# Reading a minibinder's interface with cytochrome c oxidase assembly factor 5

The target is cytochrome c oxidase assembly factor 5 from Chytridiomycetes: MPSCKKLFDDLVVCLSASDCVLVEKNRVKECLDKKHDESVPKECRLLQESYFACKRSVVDPRRRFRGPLGGRPEDSNSNDDNQ

The starting design is a 76-residue helical minibinder: SLSDDEIERILVELMPSIMRRMVRYFGDLDAIERYASVIKAAAKRYARRRLGRDIDDDVAERLFERALRRVKRANN

Predicted structure:
């Protein structure tokens, strides 16, 4: 499974090559907004969803499961937790 | 309608702008090669959506190489 950093880099590249950036001259971050869906390819939106799902799974305590005993023994080697 | 030469000229002007953005973001020219398929797909998508023309993979590859030479020349 790709790291969150790789998903983000792929997303930036995808958006940078979209009409939203190339034709409408928007900044990449602006093109994340759904109002630009007509000028952003669907594959970029798939990468966007994958990236945010990755970020939620790394930083959301509920998704890491931390039961009454202080949680399951999670591996301390987080691959892309520098957001 | 646009001739094949006019379409190719437009795309050879478009592709360097994508390449320069990638170099700026990653800080190295090697990023262009790593994302060559994305750059070629973007050119094909632009041709279809904005110019009304489908271009095949051989044309996209040739235009990619021309654009890459222009970007490398400008960085000299």
């Amino acid at each position: 499974m790709p790291s969150c950093k790789k998903l983000f880099d792929d997303l930036v590249v995808c958006l940078s090559a979209s009409d939203c950036v190339l034709v409408e001259k928007n900044r990449v971050k602006e093109c994340l907004d759904k109002k630009h869906d007509e000028s952003v390819p669907k594959e970029c939106r798939l990468l966007q969803e994958s990236y945010f799902a990755c970020k939620r799974s790394v930083v959301d305590p509920r998704r890491r499961f931390r039961g009454p005993l202080g949680g399951r023994p999670e591996d301390s080697n987080s691959n892309d937790d520098n957001q | 309608s646009l001739s094949d030469d006019e379409i190719e000229r437009i795309l050879v002007e478009l592709m360097p702008s994508i390449m320069r953005r990638m170099v700026r973001y990653f800080g190295d020219l090697d990023a262009i090669e790593r994302y060559a398929s994305v750059i070629k797909a973007a050119a094909k998508r632009y041709a279809r959506r904005r110019l009304g023309r489908d271009i095949d993979d051989d044309v996209a590859e040739r235009l990619f190489e021309r654009a890459l030479r222009r970007v490398k020349r400008a960085n000299n």

The site is mostly helical. It runs along the target's Asp9, Asp10, Val12, Val13 and Ala17, continues past Asp19 to Val21, Leu22 and Val23, and takes in Glu38 and the loop residue Pro41. The binder meets it with its first and second helices.

Every structure and binding effect here is inferred by computation, not observed in an experiment. Each mutant makes one change to the reference, the best design so far, and is compared with it.

## 1. What does Arg45→Tyr do?

In the binder's second helix, Arg45 hydrogen-bonds to the backbone of the target's Ala17, rests on Pro41 and forms a salt bridge with Glu43.

Result: The mutant is far less likely to bind, by the model. Tyrosine keeps only the Pro41 contact. The binder's Arg49 also loses its hydrogen bond to the target's Glu38 backbone, while Arg50 gains contact with Asp19. Arginine's long, charged side chain probably supplies polar links that a rigid ring cannot.

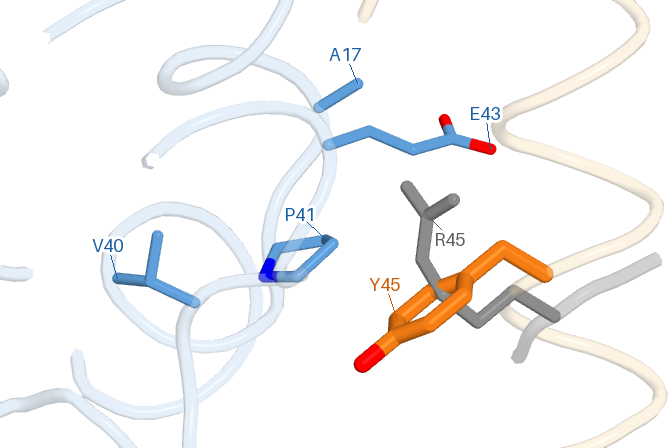
Arg45→Tyr near the target's Ala17, Pro41 and Glu43, with the old side chain gray, the new one orange and target residues blue. Here and below, any dashes link polar atoms that lie close in one sampled model; only those that persist from model to model count as bonds in the text.

## 2. How does Tyr35→Met fare?

The binder's Tyr35, also in the second helix, hydrogen-bonds to the target's Asp10 and lies against Asp10 and Val13.

Result: By the model, binding becomes far less likely. No reliable bound arrangement emerges, so there are no new contacts to read. Methionine lacks both the ring and the hydroxyl, and either loss could matter.

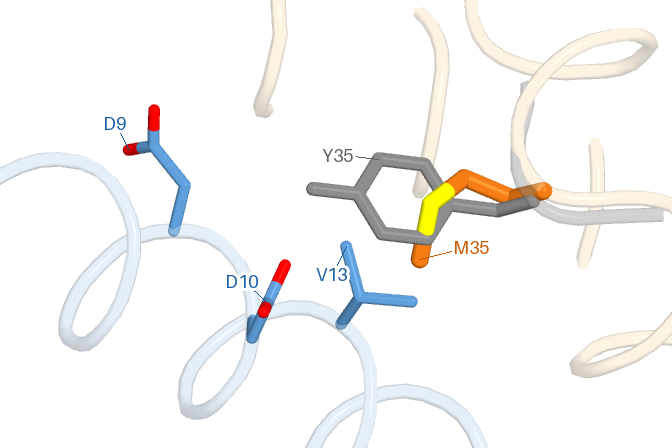
Tyr35→Met, overlaid on the reference's pose, beside the target's Asp9, Asp10 and Val13.

## 3. What comes of Asp54→Glu?

Asp54 sits in a binder loop and has no consistent contact with the target.

Result: The model finds this mutant about as likely to bind as the reference. Glutamate stays clear of the target too and keeps the same charge, so the interface presumably notices little.

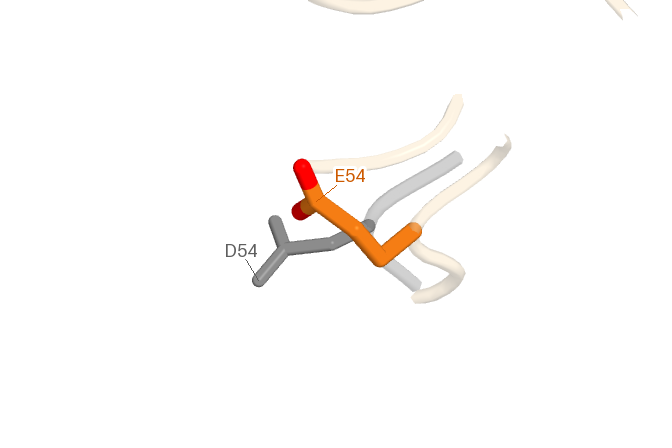
Asp54→Glu, with no target residue close enough to show.

## 4. What happens with Arg50→Asn?

Arg50, in the binder's second helix, leans on the target's Val23.

Result: The mutant is more likely to bind, by the model, and becomes the reference. Asn50 gives up Val23 and hydrogen-bonds to the target's Asp19, already a partner of the binder's Arg49. A short amide donating to a carboxylate seems a better use of this position than a long, charged chain beside valine.

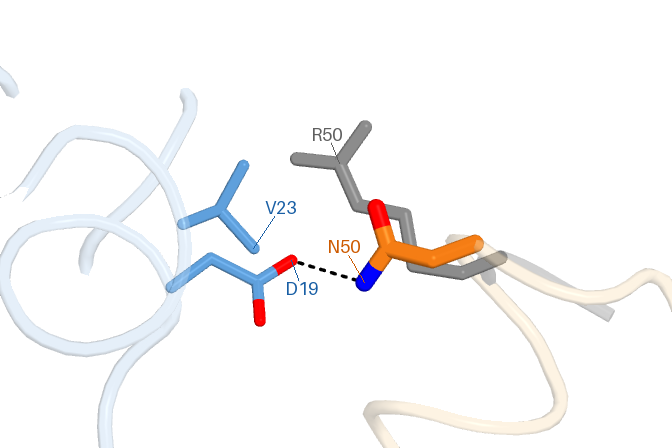
Arg50→Asn beside the target's Asp19 and Val23.

## 5. What follows from Tyr25→His?

In the binder's first helix, Tyr25 hydrogen-bonds to the target's Asp9 and packs against Asp9 and Val12.

Result: The predicted chance of binding hardly moves. Histidine keeps the Asp9 hydrogen bond and lies against Phe8 and Val12, so one flat ring apparently stands in for another.

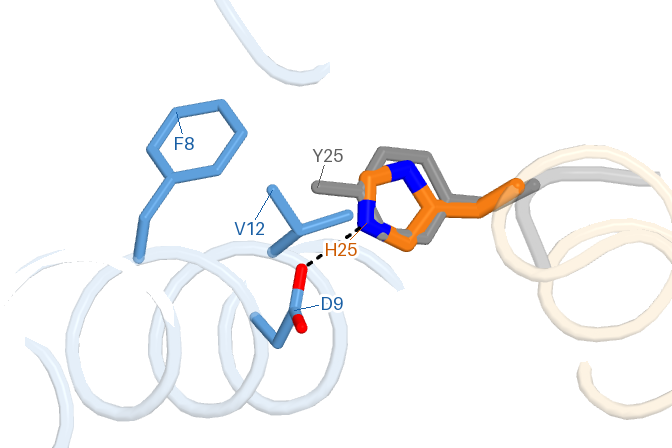
Tyr25→His with the target's Phe8, Asp9 and Val12.

## 6. Where does Val38→Phe lead?

From the binder's second helix, Val38 touches the target's Val13.

Result: The model rates this mutant far less likely to bind. Phenylalanine reaches Cys14 and Ala17 as well as Val13, but touching more is not the same as fitting better. The ring probably crowds a space suited to valine.

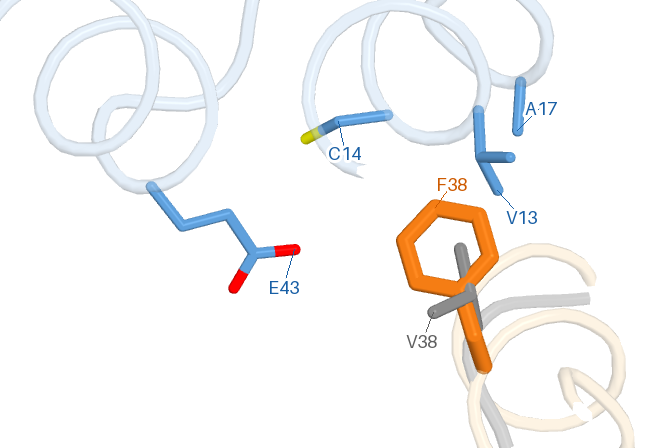
Val38→Phe near the target's Val13, Cys14, Ala17 and Glu43.

## 7. What about Tyr35→Lys?

This change puts a positive charge in place of the binder tyrosine that bonds to the target's Asp10 and covers Val13.

Result: Binding is less likely, by the model. Lysine forms a salt bridge with Asp10 and still touches Val13, but it also comes close to the target's Lys6, a like charge. Repulsion may contribute, though neutral methionine fares poorly here too. The common thread is probably the loss of tyrosine's hydroxyl-bearing ring.

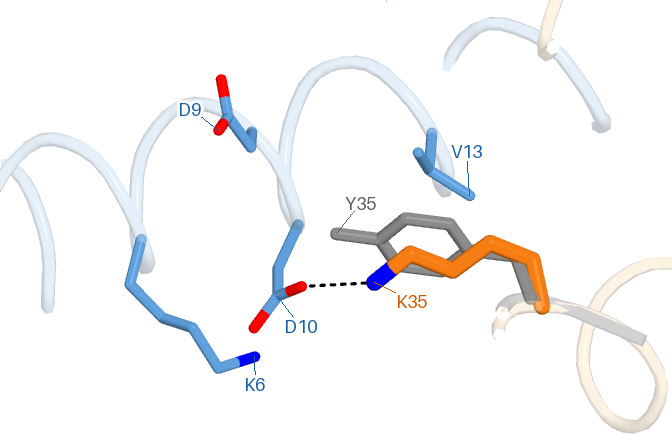
Tyr35→Lys among the target's Lys6, Asp9, Asp10 and Val13.

## 8. How does Arg21→Ile compare?

Arg21 extends from the binder's first helix to rest on the target's Val21.

Result: This mutant is less likely to bind, according to the model. Isoleucine touches Ser16 instead of Val21. Arginine's long hydrocarbon stem can serve as a packing surface, and the shorter, branched replacement may simply lack the reach.

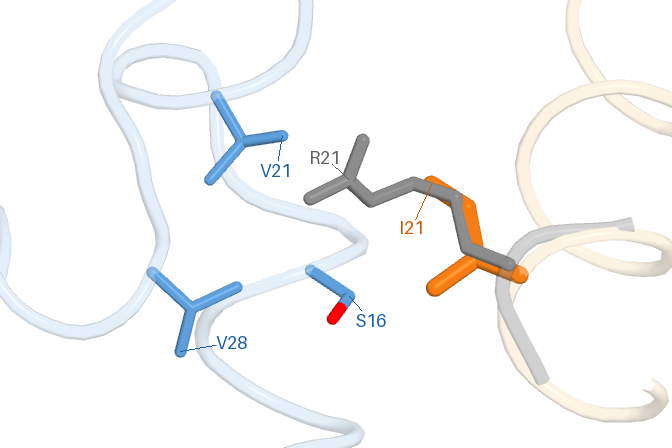
Arg21→Ile with the target's Ser16, Val21 and Val28.

## 9. What does Ile18→Glu do?

The binder's Ile18, in the first helix, nestles against the target's Ala17 and Leu22.

Result: The model makes binding far less likely. Glutamate retains Leu22 but loses Ala17. It probably matches this surface poorly in shape, and it brings a charge to nonpolar neighbours that cannot replace its contact with water.

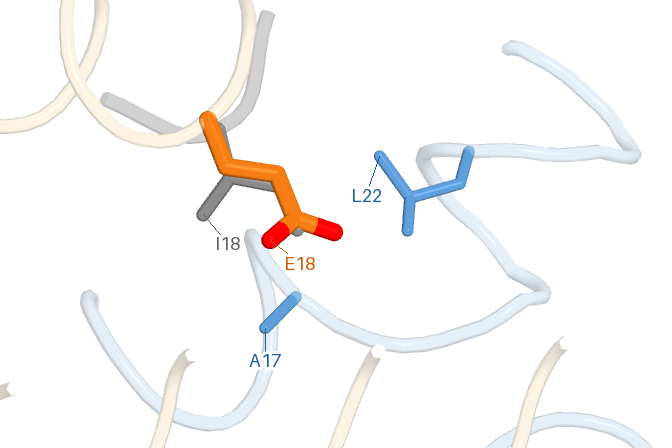
Ile18→Glu beside the target's Ala17 and Leu22.

## 10. What is the effect of Tyr46→Arg?

Tyr46, in the binder's second helix, lies on the target's Val23.

Result: By the model, the mutant is about as likely to bind as the reference. Yet Arg46 finds no lasting partner. The binder's Leu14 also leaves the target's Leu22, Ala42 leaves Ala17, and Arg49 loses its bond to the Glu38 backbone. The contacts do not explain why these losses cost so little.

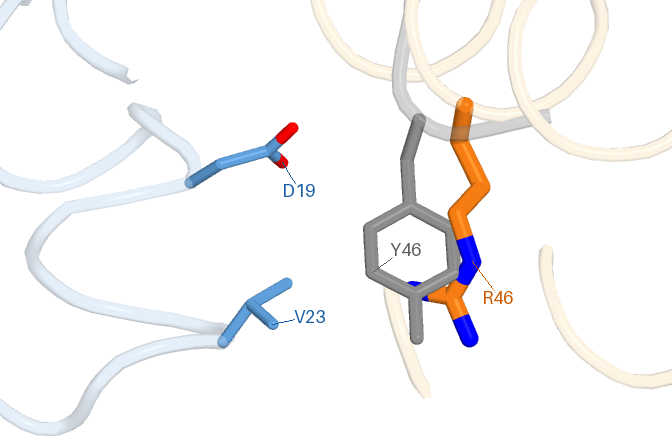
Tyr46→Arg near the target's Asp19 and Val23.

## 11. How does Met22→Ile fare?

In the binder's first helix, Met22 sits against the target's Val13.

Result: Binding is more likely, by the model, and this mutant becomes the reference, carrying Asn50 along with Ile22. Isoleucine touches the same Val13, so the contacts alone do not explain the gain. A compact, less flexible side chain may fit more snugly and give up less freedom on binding.

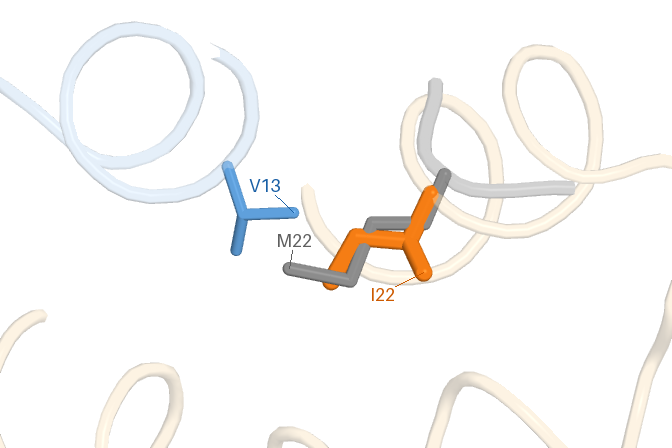
Met22→Ile against the target's Val13.

## 12. What happens with Phe26→Trp?

One helical turn along, the binder's Phe26 contacts the target's Asp9 and Val13.

Result: The mutant is far less likely to bind, in the model's estimate. Tryptophan stays on Asp9 but loses Val13. Its larger ring system probably cannot settle where phenylalanine does, forfeiting hydrophobic packing at the centre of the site.

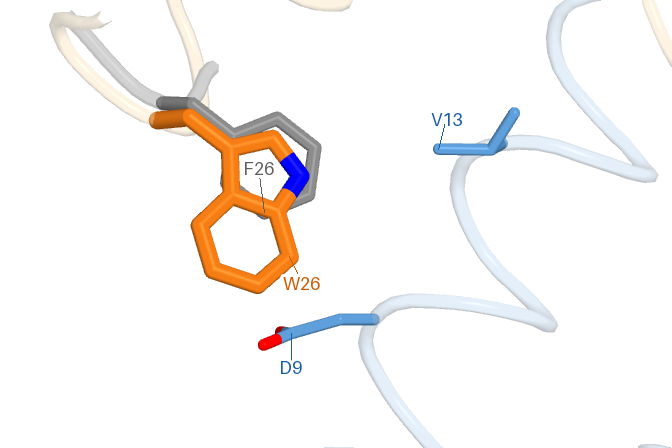
Phe26→Trp with the target's Asp9 and Val13.

## 13. What comes of Tyr25→Trp?

This change enlarges the binder ring that touches the target's Val12 and hydrogen-bonds to Asp9.

Result: The model sees essentially no difference in the likelihood of binding. Like histidine, tryptophan bonds to Asp9 and packs against Phe8 and Val12. Position 25 appears to have room that neighbouring position 26 lacks.

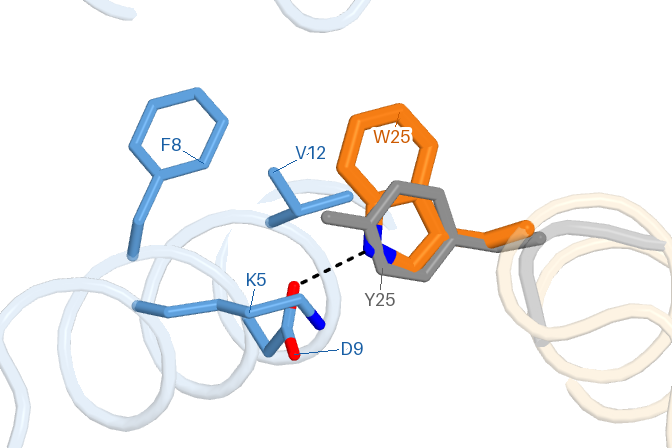
Tyr25→Trp near the target's Lys5, Phe8, Asp9 and Val12.

## 14. Where does Ile18→Phe lead?

Here an aromatic ring replaces the binder isoleucine that meets the target's Ala17 and Leu22.

Result: By the model, this mutant is far less likely to bind. Phenylalanine contacts Ser16 and Ala17 instead of Ala17 and Leu22, and the binder's Leu14 loses Leu22 as well. Taken with the glutamate mutant, this suggests that the position needs isoleucine's shape as well as its nonpolar character.

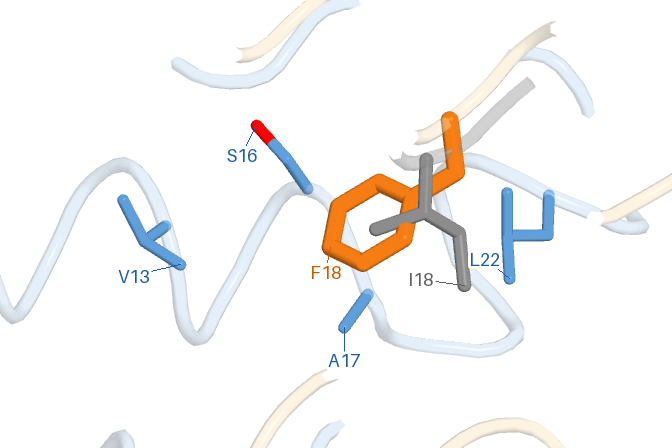
Ile18→Phe among the target's Val13, Ser16, Ala17 and Leu22.

## 15. What follows from Asp58→Ala?

Asp58 belongs to the binder's third helix and has no stable partner on the target.

Result: The mutant is neither more nor less likely to bind to any clear degree, by the model. Alanine makes no steady contact either, and the lost charge is presumably too remote to matter.

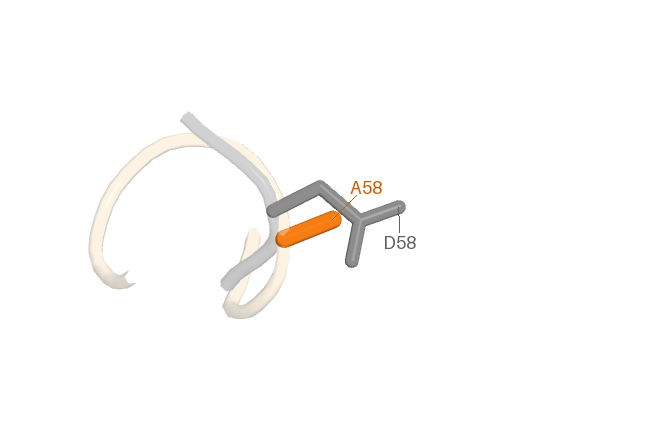
Asp58→Ala, with no target residue within drawing range.

## 16. How does Val59→Thr compare?

The binder's Val59, next along the third helix, also makes no regular contact with the target.

Result: The modelled likelihood of binding stays about level. Threonine has nearly valine's shape, and its hydroxyl finds no target partner, which probably explains the indifference.

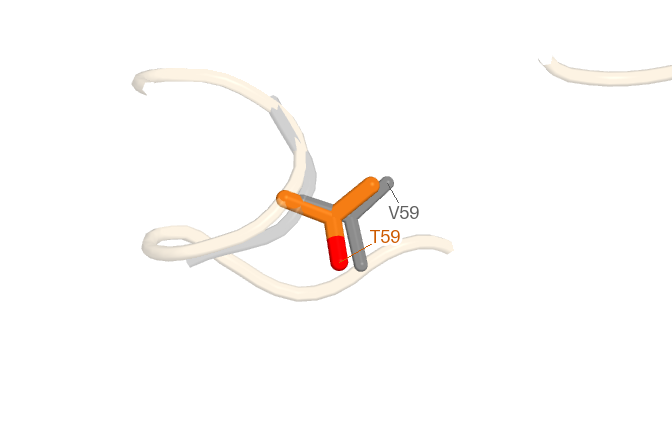
Val59→Thr, with no target residue near enough to appear.

## 17. What does Tyr25→Phe do?

This change removes the hydroxyl with which the binder's Tyr25 bonds to the target's Asp9, leaving the ring that lies on Asp9 and Val12.

Result: Binding remains about as likely, by the model. Phenylalanine packs against Phe8, Asp9 and Val12 without the hydrogen bond. That bond therefore looks dispensable, and an aromatic ring is what all the tested residues here share.

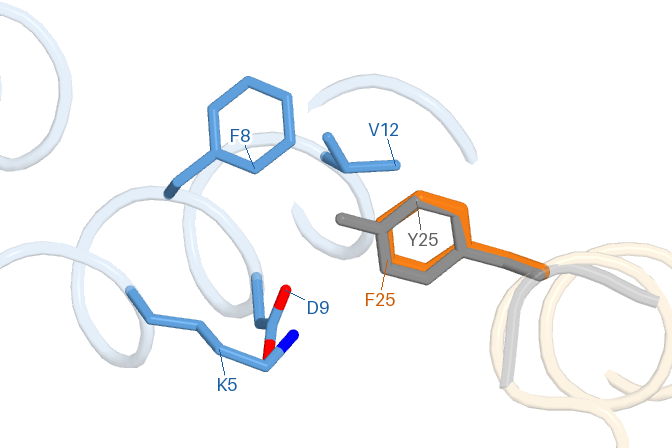
Tyr25→Phe with the target's Lys5, Phe8, Asp9 and Val12.

## The best design and what the target wants

The best design carries Arg50→Asn and Met22→Ile: SLSDDEIERILVELMPSIMRRIVRYFGDLDAIERYASVIKAAAKRYARRNLGRDIDDDVAERLFERALRRVKRANN

By the model, it is far more likely to bind than the starting design, and its interface is predicted with confidence.

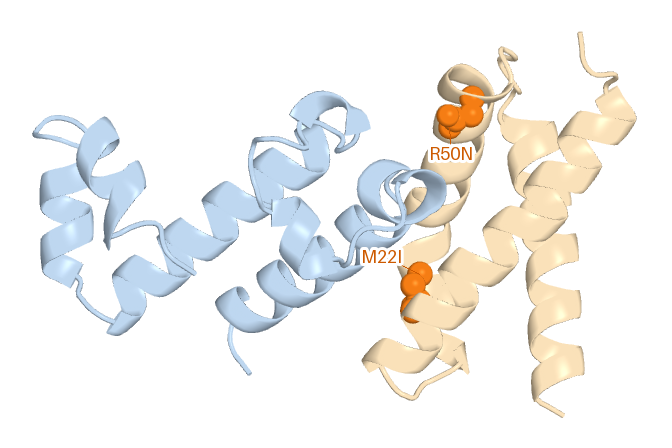
The final complex, with the target pale blue, the binder pale orange and the side chains changed from the start as orange spheres.

The predictions favor closely fitted nonpolar side chains over the target's Val13, Ala17 and Leu22. On the binder, that means isoleucine at 18 and 22, phenylalanine at 26 and valine at 38. Larger rings at 18, 26 or 38, or a negative charge at 18, are changes to avoid.

Around this core, they favor specific polar partners. The binder's Tyr35 serves the target's Asp10 better than methionine or lysine does, and Asn50 joins Arg49, itself untested, at Asp19. Arg45 is worth keeping for its reach to the Ala17 backbone and Pro41, although its salt bridge to Glu43 is absent from the final model. Arg21 is preferred over isoleucine beside the target's Val21.

Binder position 25 accepts every aromatic ring tried, position 46 tolerates arginine, and the changes at 54, 58 and 59 make little predicted difference. Above all, the predictions favor side chains of the right size around the target's Val13 and Ala17, with well-placed hydrogen bond donors for Asp10, Asp19 and the Ala17 backbone.